# Reshaping a Minibinder Against a Bacterial Mannosyltransferase

The target is a bacterial mannosyltransferase: MLEVRDLHAYYGKSHILHGVSFDVRDGEIVSLLGRNGVGRSTTCKAIMGDVTPSGSVRFKGEEIVGLRPHQIAHRGLGYVPENRDIFPTLTVRQNLLMGQKQARREGRWKMDDMFEMFSNLRERADTPGGVLSGGEQQMLTMCRTLMGDPDLVMIDEPTEGLAPKLVEQVAELLATIARRGVSILLVEQKLTIALKISQRVFVMGHGQVVFEGTPDALRANEQIRREWLEV

The starting design is an 88-residue minibinder: MSRYEGLSKEERYEEFKRLAKELIEPYDDKIMAYDYTEEDKKEIKRMLKKLLIVLGILPEEEIERLVDGAGEEMIEKIKKQILANLVR

Computed backbone of the complex, before any changes:
């Protein structure tokens, strides 16, 4: 699905990514873990074409480095940023419609599927997105991204600031998405959800990958957790 | 909206592609450089409104409220979402 090899990226003169390599397999949930400032969001933005990296990013067997963001999105790569990226003056229904591609092919996701997964979005379907709670806005952002029928979704800290019940709802959504054949790159600082739902984990430190393994292998590796993940 | 009311879904889509191309070509390099003049912002807003009208998913008053009051970050957000809807 996704192959990232020797990825370097800059913000201005700042060298943020120092040869990042990892992969995501078809239908797999993979977590990219690390403390704030290690380059997790920069990795997502480089893959989406929001910054131009060096190295290689192959998506579904094709190189995507140098493509524009909309060209990458059309290939089936979705991105849910950390900031609840909704259109605040548009209703819930209108936000979802904005995410729908204008392709003739019917996608795997309909608006009713979103409402079945998140019943409070149905109840508020004609309410402006801006008056929703932060957790509801995060759910709306994820649902709008799914309306675009992605094959891989990169999700940047979806549980930040959410109550524990909403964290569990996010976990159930991610599991449902993966069962429908969508690959997930979950970017998280907190281990709880990542270790619960991921098949593999990668740990970043200082703009590099410092660990790859299963959740169980990471749980057993106190040195990696202490050195790179504990605050 | 009345201008596109008689168009089929297919005809709306072809007009959407045409207008989206007009937006991409003159501003593609400026997207990478983030170098917009005030005149560029006005033209981008005009094109975004046209694209949203052609899509036919929003009432015209919502389009005006979304676009006319938008700062640079919201303009980019709207543009990015609309262009992601373009079919290759």
């Amino acid at each position: 699905m996704l192959e990232v090899r020797d990825l370097h990226a800059y913000y201005g003169k700042s060298h943020i990514l120092h040869g990042v390599s990892f992969d995501v397999r078809d239908g797999e949930i993979v977590s990219l873990l690390g403390r704030n400032g290690v380059g997790r969001s920069t990795t997502c933005k480089a893959i989406m074409g929001d910054v131009t990296p060096s190295g290689s990013v192959r998506f579904k067997g094709e190189e995507i480095v140098g493509l524009r963001p909309h060209q990458i999105a059309h290939r089936g790569l979705g991105y849910v940023p950390e900031n609840r990226d909704i259109f605040p003056t548009l209703t819930v229904r209108q936000n979802l419609l904005m995410g729908q591609k204008q392709a003739r092919r019917e996608g795997r996701w309909k608006m009713d599927d979103m409402f079945e997964m998140f019943s409070n979005l149905r109840e508020r379907a004609d309410t402006p997105g801006g008056v929703l709670s932060g957790g509801e806005q995060q759910m709306l952002t994820m649902c709008r991204t799914l309306m675009g029928d992605p094959d891989l979704v990169m999700i940047d800290e979806p549980t930040e600031g959410l109550a524990p019940k909403l964290v569990e709802q996010v976990a159930e959504l991610l599991a449902t998405i993966a069962r429908r054949g969508v690959s997930i790159l979950l970017v998280e600082q907190k281990l709880t959800i990542a270790l619960k739902i991921s098949q593999r984990v990668f740990v970043m430190g200082h703009g590099q990958v410092v660990f790859e393994g299963t959740p169980d292998a990471l749980r057993a590796n106190e040195q990696i957790r202490r050195e790179w993940l504990e605050v | 909206m009345s201008r596109y009311e008689g168009l089929s879904k297919e005809e709306r889509y072809e007009e959407f592609k045409r207008l989206a191309k007009e937006l991409i070509e003159p501003y593609d390099d400026k997207i990478m450089a983030y170098d917009y003049t005030e005149e560029d912002k006005k033209e981008i807003k005009r094109m975004l409104k046209k694209l949203l009208i052609v899509l036919g998913i929003l009432p015209e008053e919502e389009i005006e409220r979304l676009v006319d009051g938008a700062g640079e970050e919201m303009i980019e957000k709207i543009k990015k979402q609309i262009l992601a809807n373009l079919v290759r």

All structures and outcomes here are computed predictions rather than measurements, and real binding may differ.

## The binder's C-terminal end

The first trial makes the replacement A84P in the binder's fifth helix, and the design ranks far lower. The backbone of A84 forms a hydrogen bond with target H74, whereas the proline variant cannot be placed on the target with confidence. Proline restricts the backbone and lacks the amide hydrogen that helices rely on, so it probably distorts this segment. The starting design remains the parent, the best design so far, on which the next replacement is made.

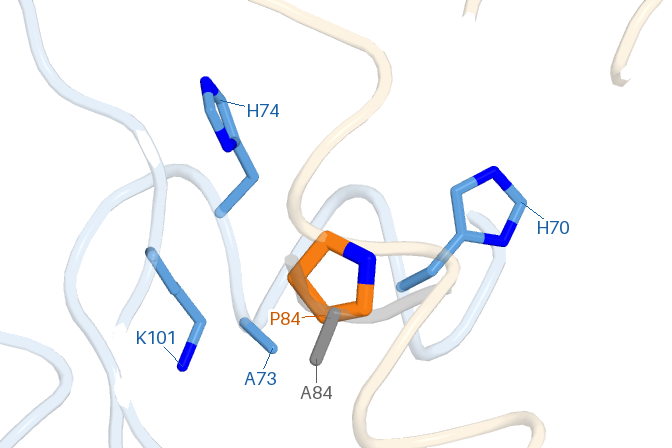
A84P beside target H70, A73, H74 and K101, with the old side chain in gray, the new one in orange and target residues in blue. The close-ups each come from a single predicted structure, whose polar contacts are dashed; a bond that most other predictions lack is treated as absent in the text.

R88D, at the binder's last residue, is predicted to boost binding. R88 sits close to target R75, putting two positive charges together. The aspartate makes no stable contact in this model, and binder L83, N85 and L86 lose contacts with target H74 or Q102. The gain therefore seems to come from relieving repulsion. The R88D design becomes the parent.

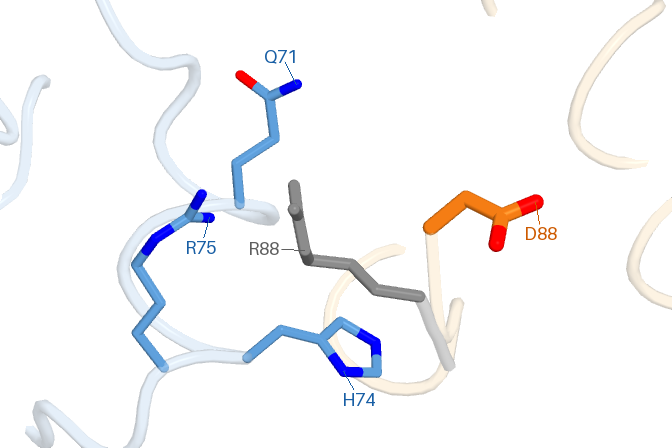
R88D with target Q71, H74 and R75.

## The fourth helix and target L90

With L66R, in the binder's fourth helix, predicted affinity decreases sharply. The leucine rests against target L90. Arginine keeps that contact, packs against target T89 and forms hydrogen bonds with both its side chain and its backbone. These additions apparently cannot pay for bringing a charge onto a hydrophobic surface, where it must shed some of its surrounding water. The replacement is dropped.

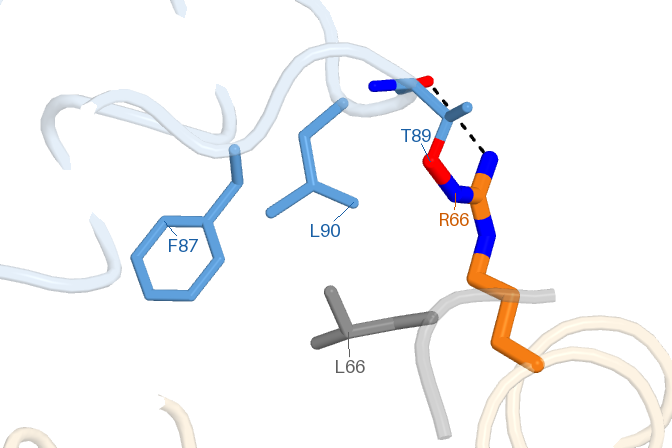
L66R near target F87, T89 and L90.

L66M, at the same position, leaves the ranking about the same. Methionine touches target F87 as well as L90. It is flexible, nonpolar and similar to leucine in size, so it plausibly does the same job. With no clear gain, the parent keeps L66.

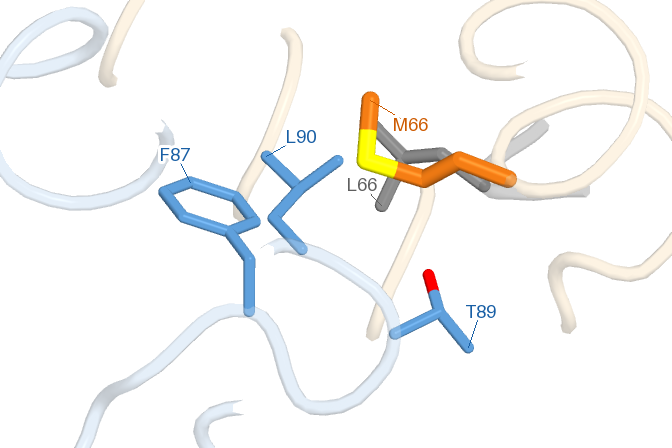
L66M near target F87, T89 and L90.

## Around target H70, Q94 and M98

L83V, in the binder's fifth helix, is predicted to weaken binding. Both side chains lie against target H70, and the variant even adds a backbone hydrogen bond to target H74, so the contacts do not explain the decline. Valine's shorter reach or its weaker preference for helices may be responsible. L83 stays.

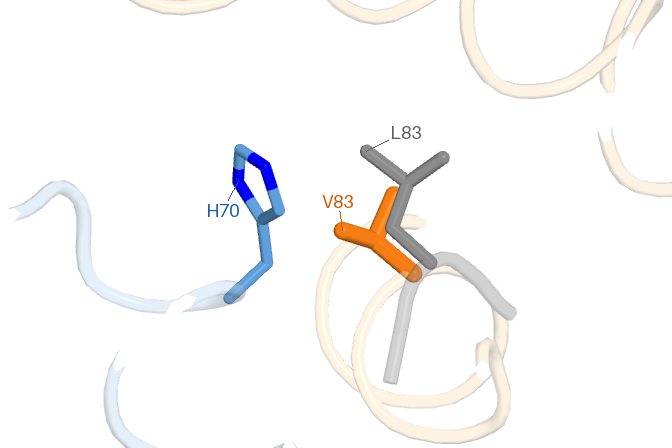
L83V beside target H70.

L52K, in the third helix, makes the design far less likely to bind, by the model. Binder L52 packs against target M98, while the lysine variant has no reliable predicted position on the target. A charged amine is a poor partner for methionine's nonpolar side chain, and it likely disrupts a hydrophobic contact that helps seat the binder. The parent is unchanged.

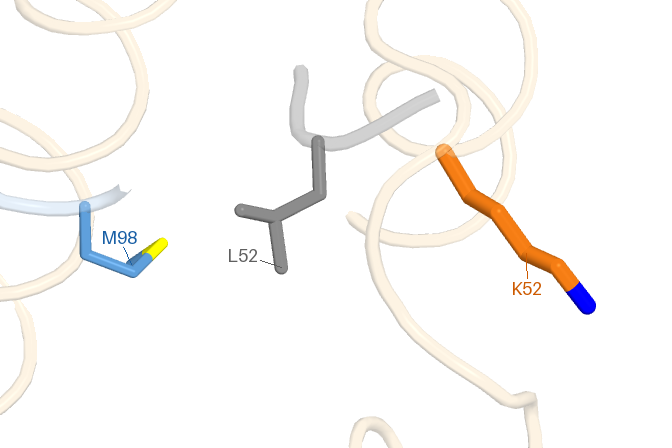
L52K, overlaid on the parent's pose, beside target M98.

Back in the fifth helix, A84Q ranks about level with the parent. The alanine only grazes target H70, A73, H74 and K101, and glutamine settles against A73. There seems to be room for a larger side chain but little reward for filling it, and the replacement is not kept.

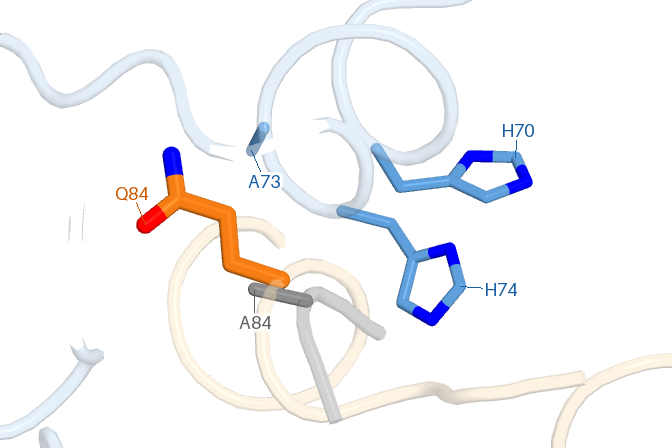
A84Q with target H70, A73 and H74.

P59Y, in the loop after the binder's third helix, has little effect on predicted affinity. The proline just brushes target Q94, and tyrosine finds no lasting partner. Some contacts near the binder's C-terminus return, without a net benefit. An aromatic ring presumably adds little unless it has a surface to lie on, and the parent retains P59.

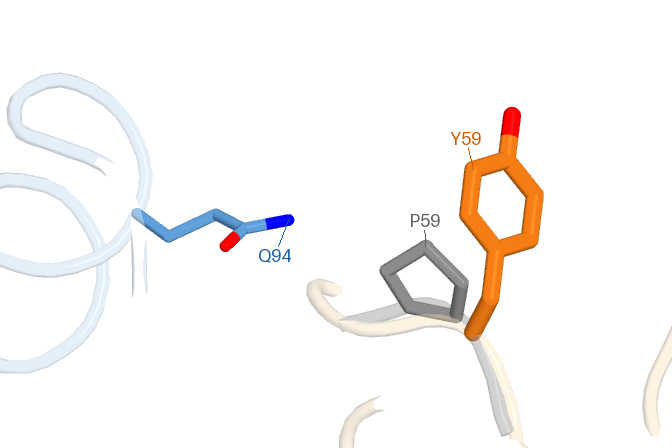
P59Y near target Q94.

## The target loop from D85 to L90

L66V ranks lower than the parent and is set aside. Valine still touches target L90, as leucine does, so the contacts alone give no clear reason. Taken together, the replacements at binder position 66 suggest a need for a fairly long, nonpolar side chain that suits a helix. Leucine and methionine qualify, while valine is short and branches next to the backbone, and arginine is charged.

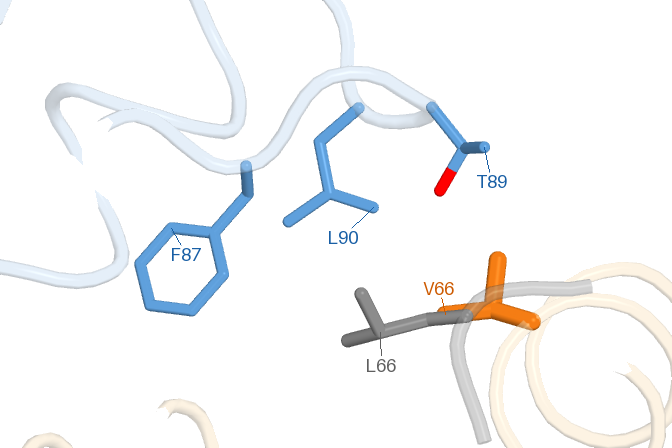
L66V near target F87, T89 and L90.

K77Y, in the fifth helix, is predicted to diminish binding. Binder K77 lies along target D85, I86 and F87, forming a salt bridge with D85 and a hydrogen bond to the backbone of I86. Tyrosine still meets F87 but trades those polar links for packing and a hydrogen bond with target R144. Meanwhile, binder Q81 loses its own bond to R144 and its packing against target F87 and M98. The ring probably costs both a useful charge and a neighbor's fit, so it is not carried forward.

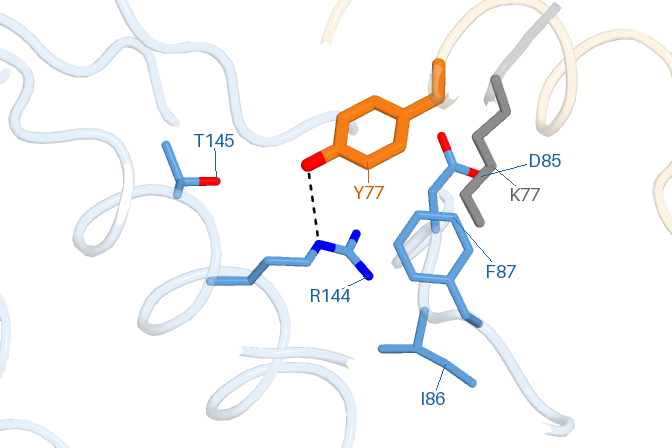
K77Y among target D85, I86, F87, R144 and T145.

## The target helices bearing H70 and M98

Predicted affinity decreases with L83K, which is discarded. Lysine packs against target H70 as leucine does, though elsewhere binder L66 loses touch with target L90. Since valine also keeps the H70 contact and ranks lower, merely reaching the histidine appears insufficient. Leucine's nonpolar bulk may cover the ring better than either alternative.

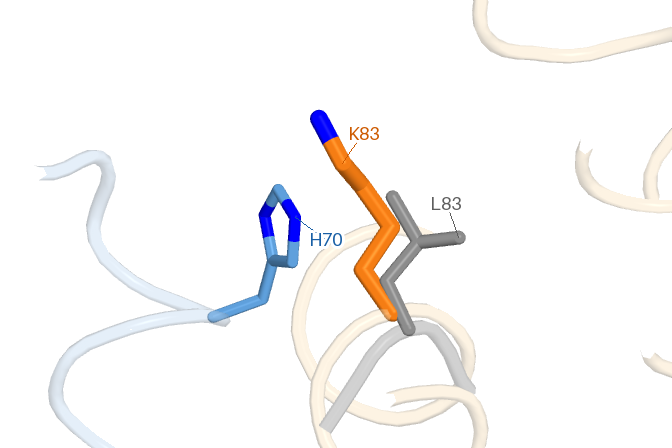
L83K beside target H70.

A84S is about as likely to bind as the parent, by the model. In place of alanine's glancing contacts, serine makes a backbone hydrogen bond to target H74, but A84 is retained. That serine and glutamine are both tolerated supports the idea that proline's penalty comes from its effect on the backbone.

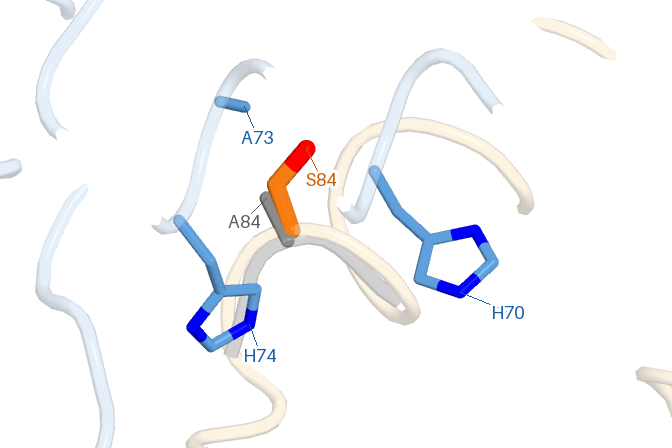
A84S with target H70, A73 and H74.

The L52V trial gives a design that ranks lower. Leucine reaches target M98, but the shorter valine has no consistent contact with the target. Alongside the lysine result, this suggests that binder position 52 needs both nonpolar character and enough length. The parent keeps its leucine.

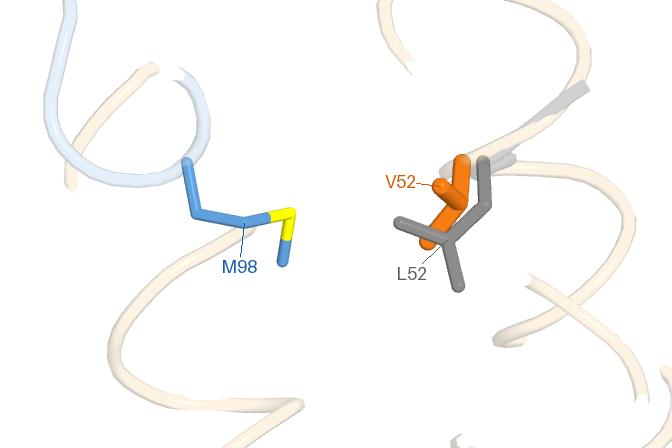
L52V beside target M98.

I24A, in the binder's first helix, is predicted to weaken binding. Isoleucine only skims target H70, and alanine is similarly marginal near target R68 and H70, so direct contacts do not account for the result. The larger side chain may support the packing of the binder's own helices. I24 is retained.

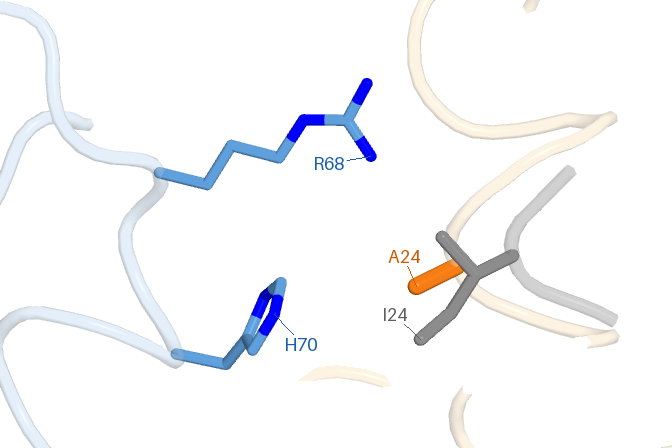
I24A near target R68 and H70.

## The fifth helix and target D85

K77R is predicted to strengthen binding. Arginine preserves lysine's salt bridge with target D85, its hydrogen bond to the I86 backbone and its packing against D85 and F87. Packing against I86 is lost, while binder L58 gains a contact with target M98. Such similar contacts leave the cause uncertain, but arginine's broad, flat charged group may bridge the acid and the backbone with better geometry. That would fit the result for tyrosine, which makes neither link. K77R is kept.

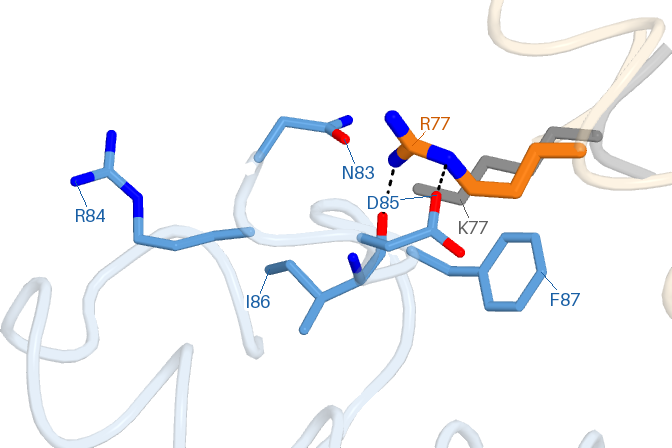
K77R alongside target N83, R84, D85, I86 and F87.

## The whole interface

The best design combines K77R/R88D and ranks far higher than the starting design: MSRYEGLSKEERYEEFKRLAKELIEPYDDKIMAYDYTEEDKKEIKRMLKKLLIVLGILPEEEIERLVDGAGEEMIERIKKQILANLVD

Its interface is predicted with confidence. In this model, binder D88 also rests against target Q71 and forms a salt bridge with target R75.

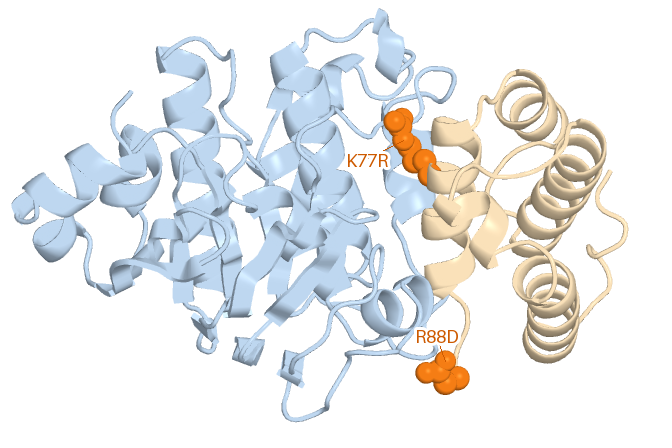
The final complex, with the target in pale blue, the binder in pale orange and the side chains from K77R/R88D as orange spheres.

The predictions favor a binder that covers target F87, L90, L97 and M98 with nonpolar side chains. Among the residues tried, leucine does best at binder position 52, and leucine or methionine at 66. Binder I57, L58, M74 and I78 extend this surface, and Q81 bonds to target R144 and the M98 backbone, although no trial tests those positions. Leucine is also preferred at binder position 83, against target H70, and isoleucine over alanine at 24.

Around this core, the predictions favor complementary charges: arginine at binder position 77 for target D85, and aspartate at 88 near target R75. The model also pairs binder D28 and D29 with target R68, and binder K80 with target D50. Binder position 59 tolerates tyrosine, and 84 tolerates serine or glutamine, without gain. The choices to avoid, by the model, are proline at 84, tyrosine at 77, positive charge at 52, 66, 83 or 88, and shortening the leucines at 52, 66 or 83 to valine.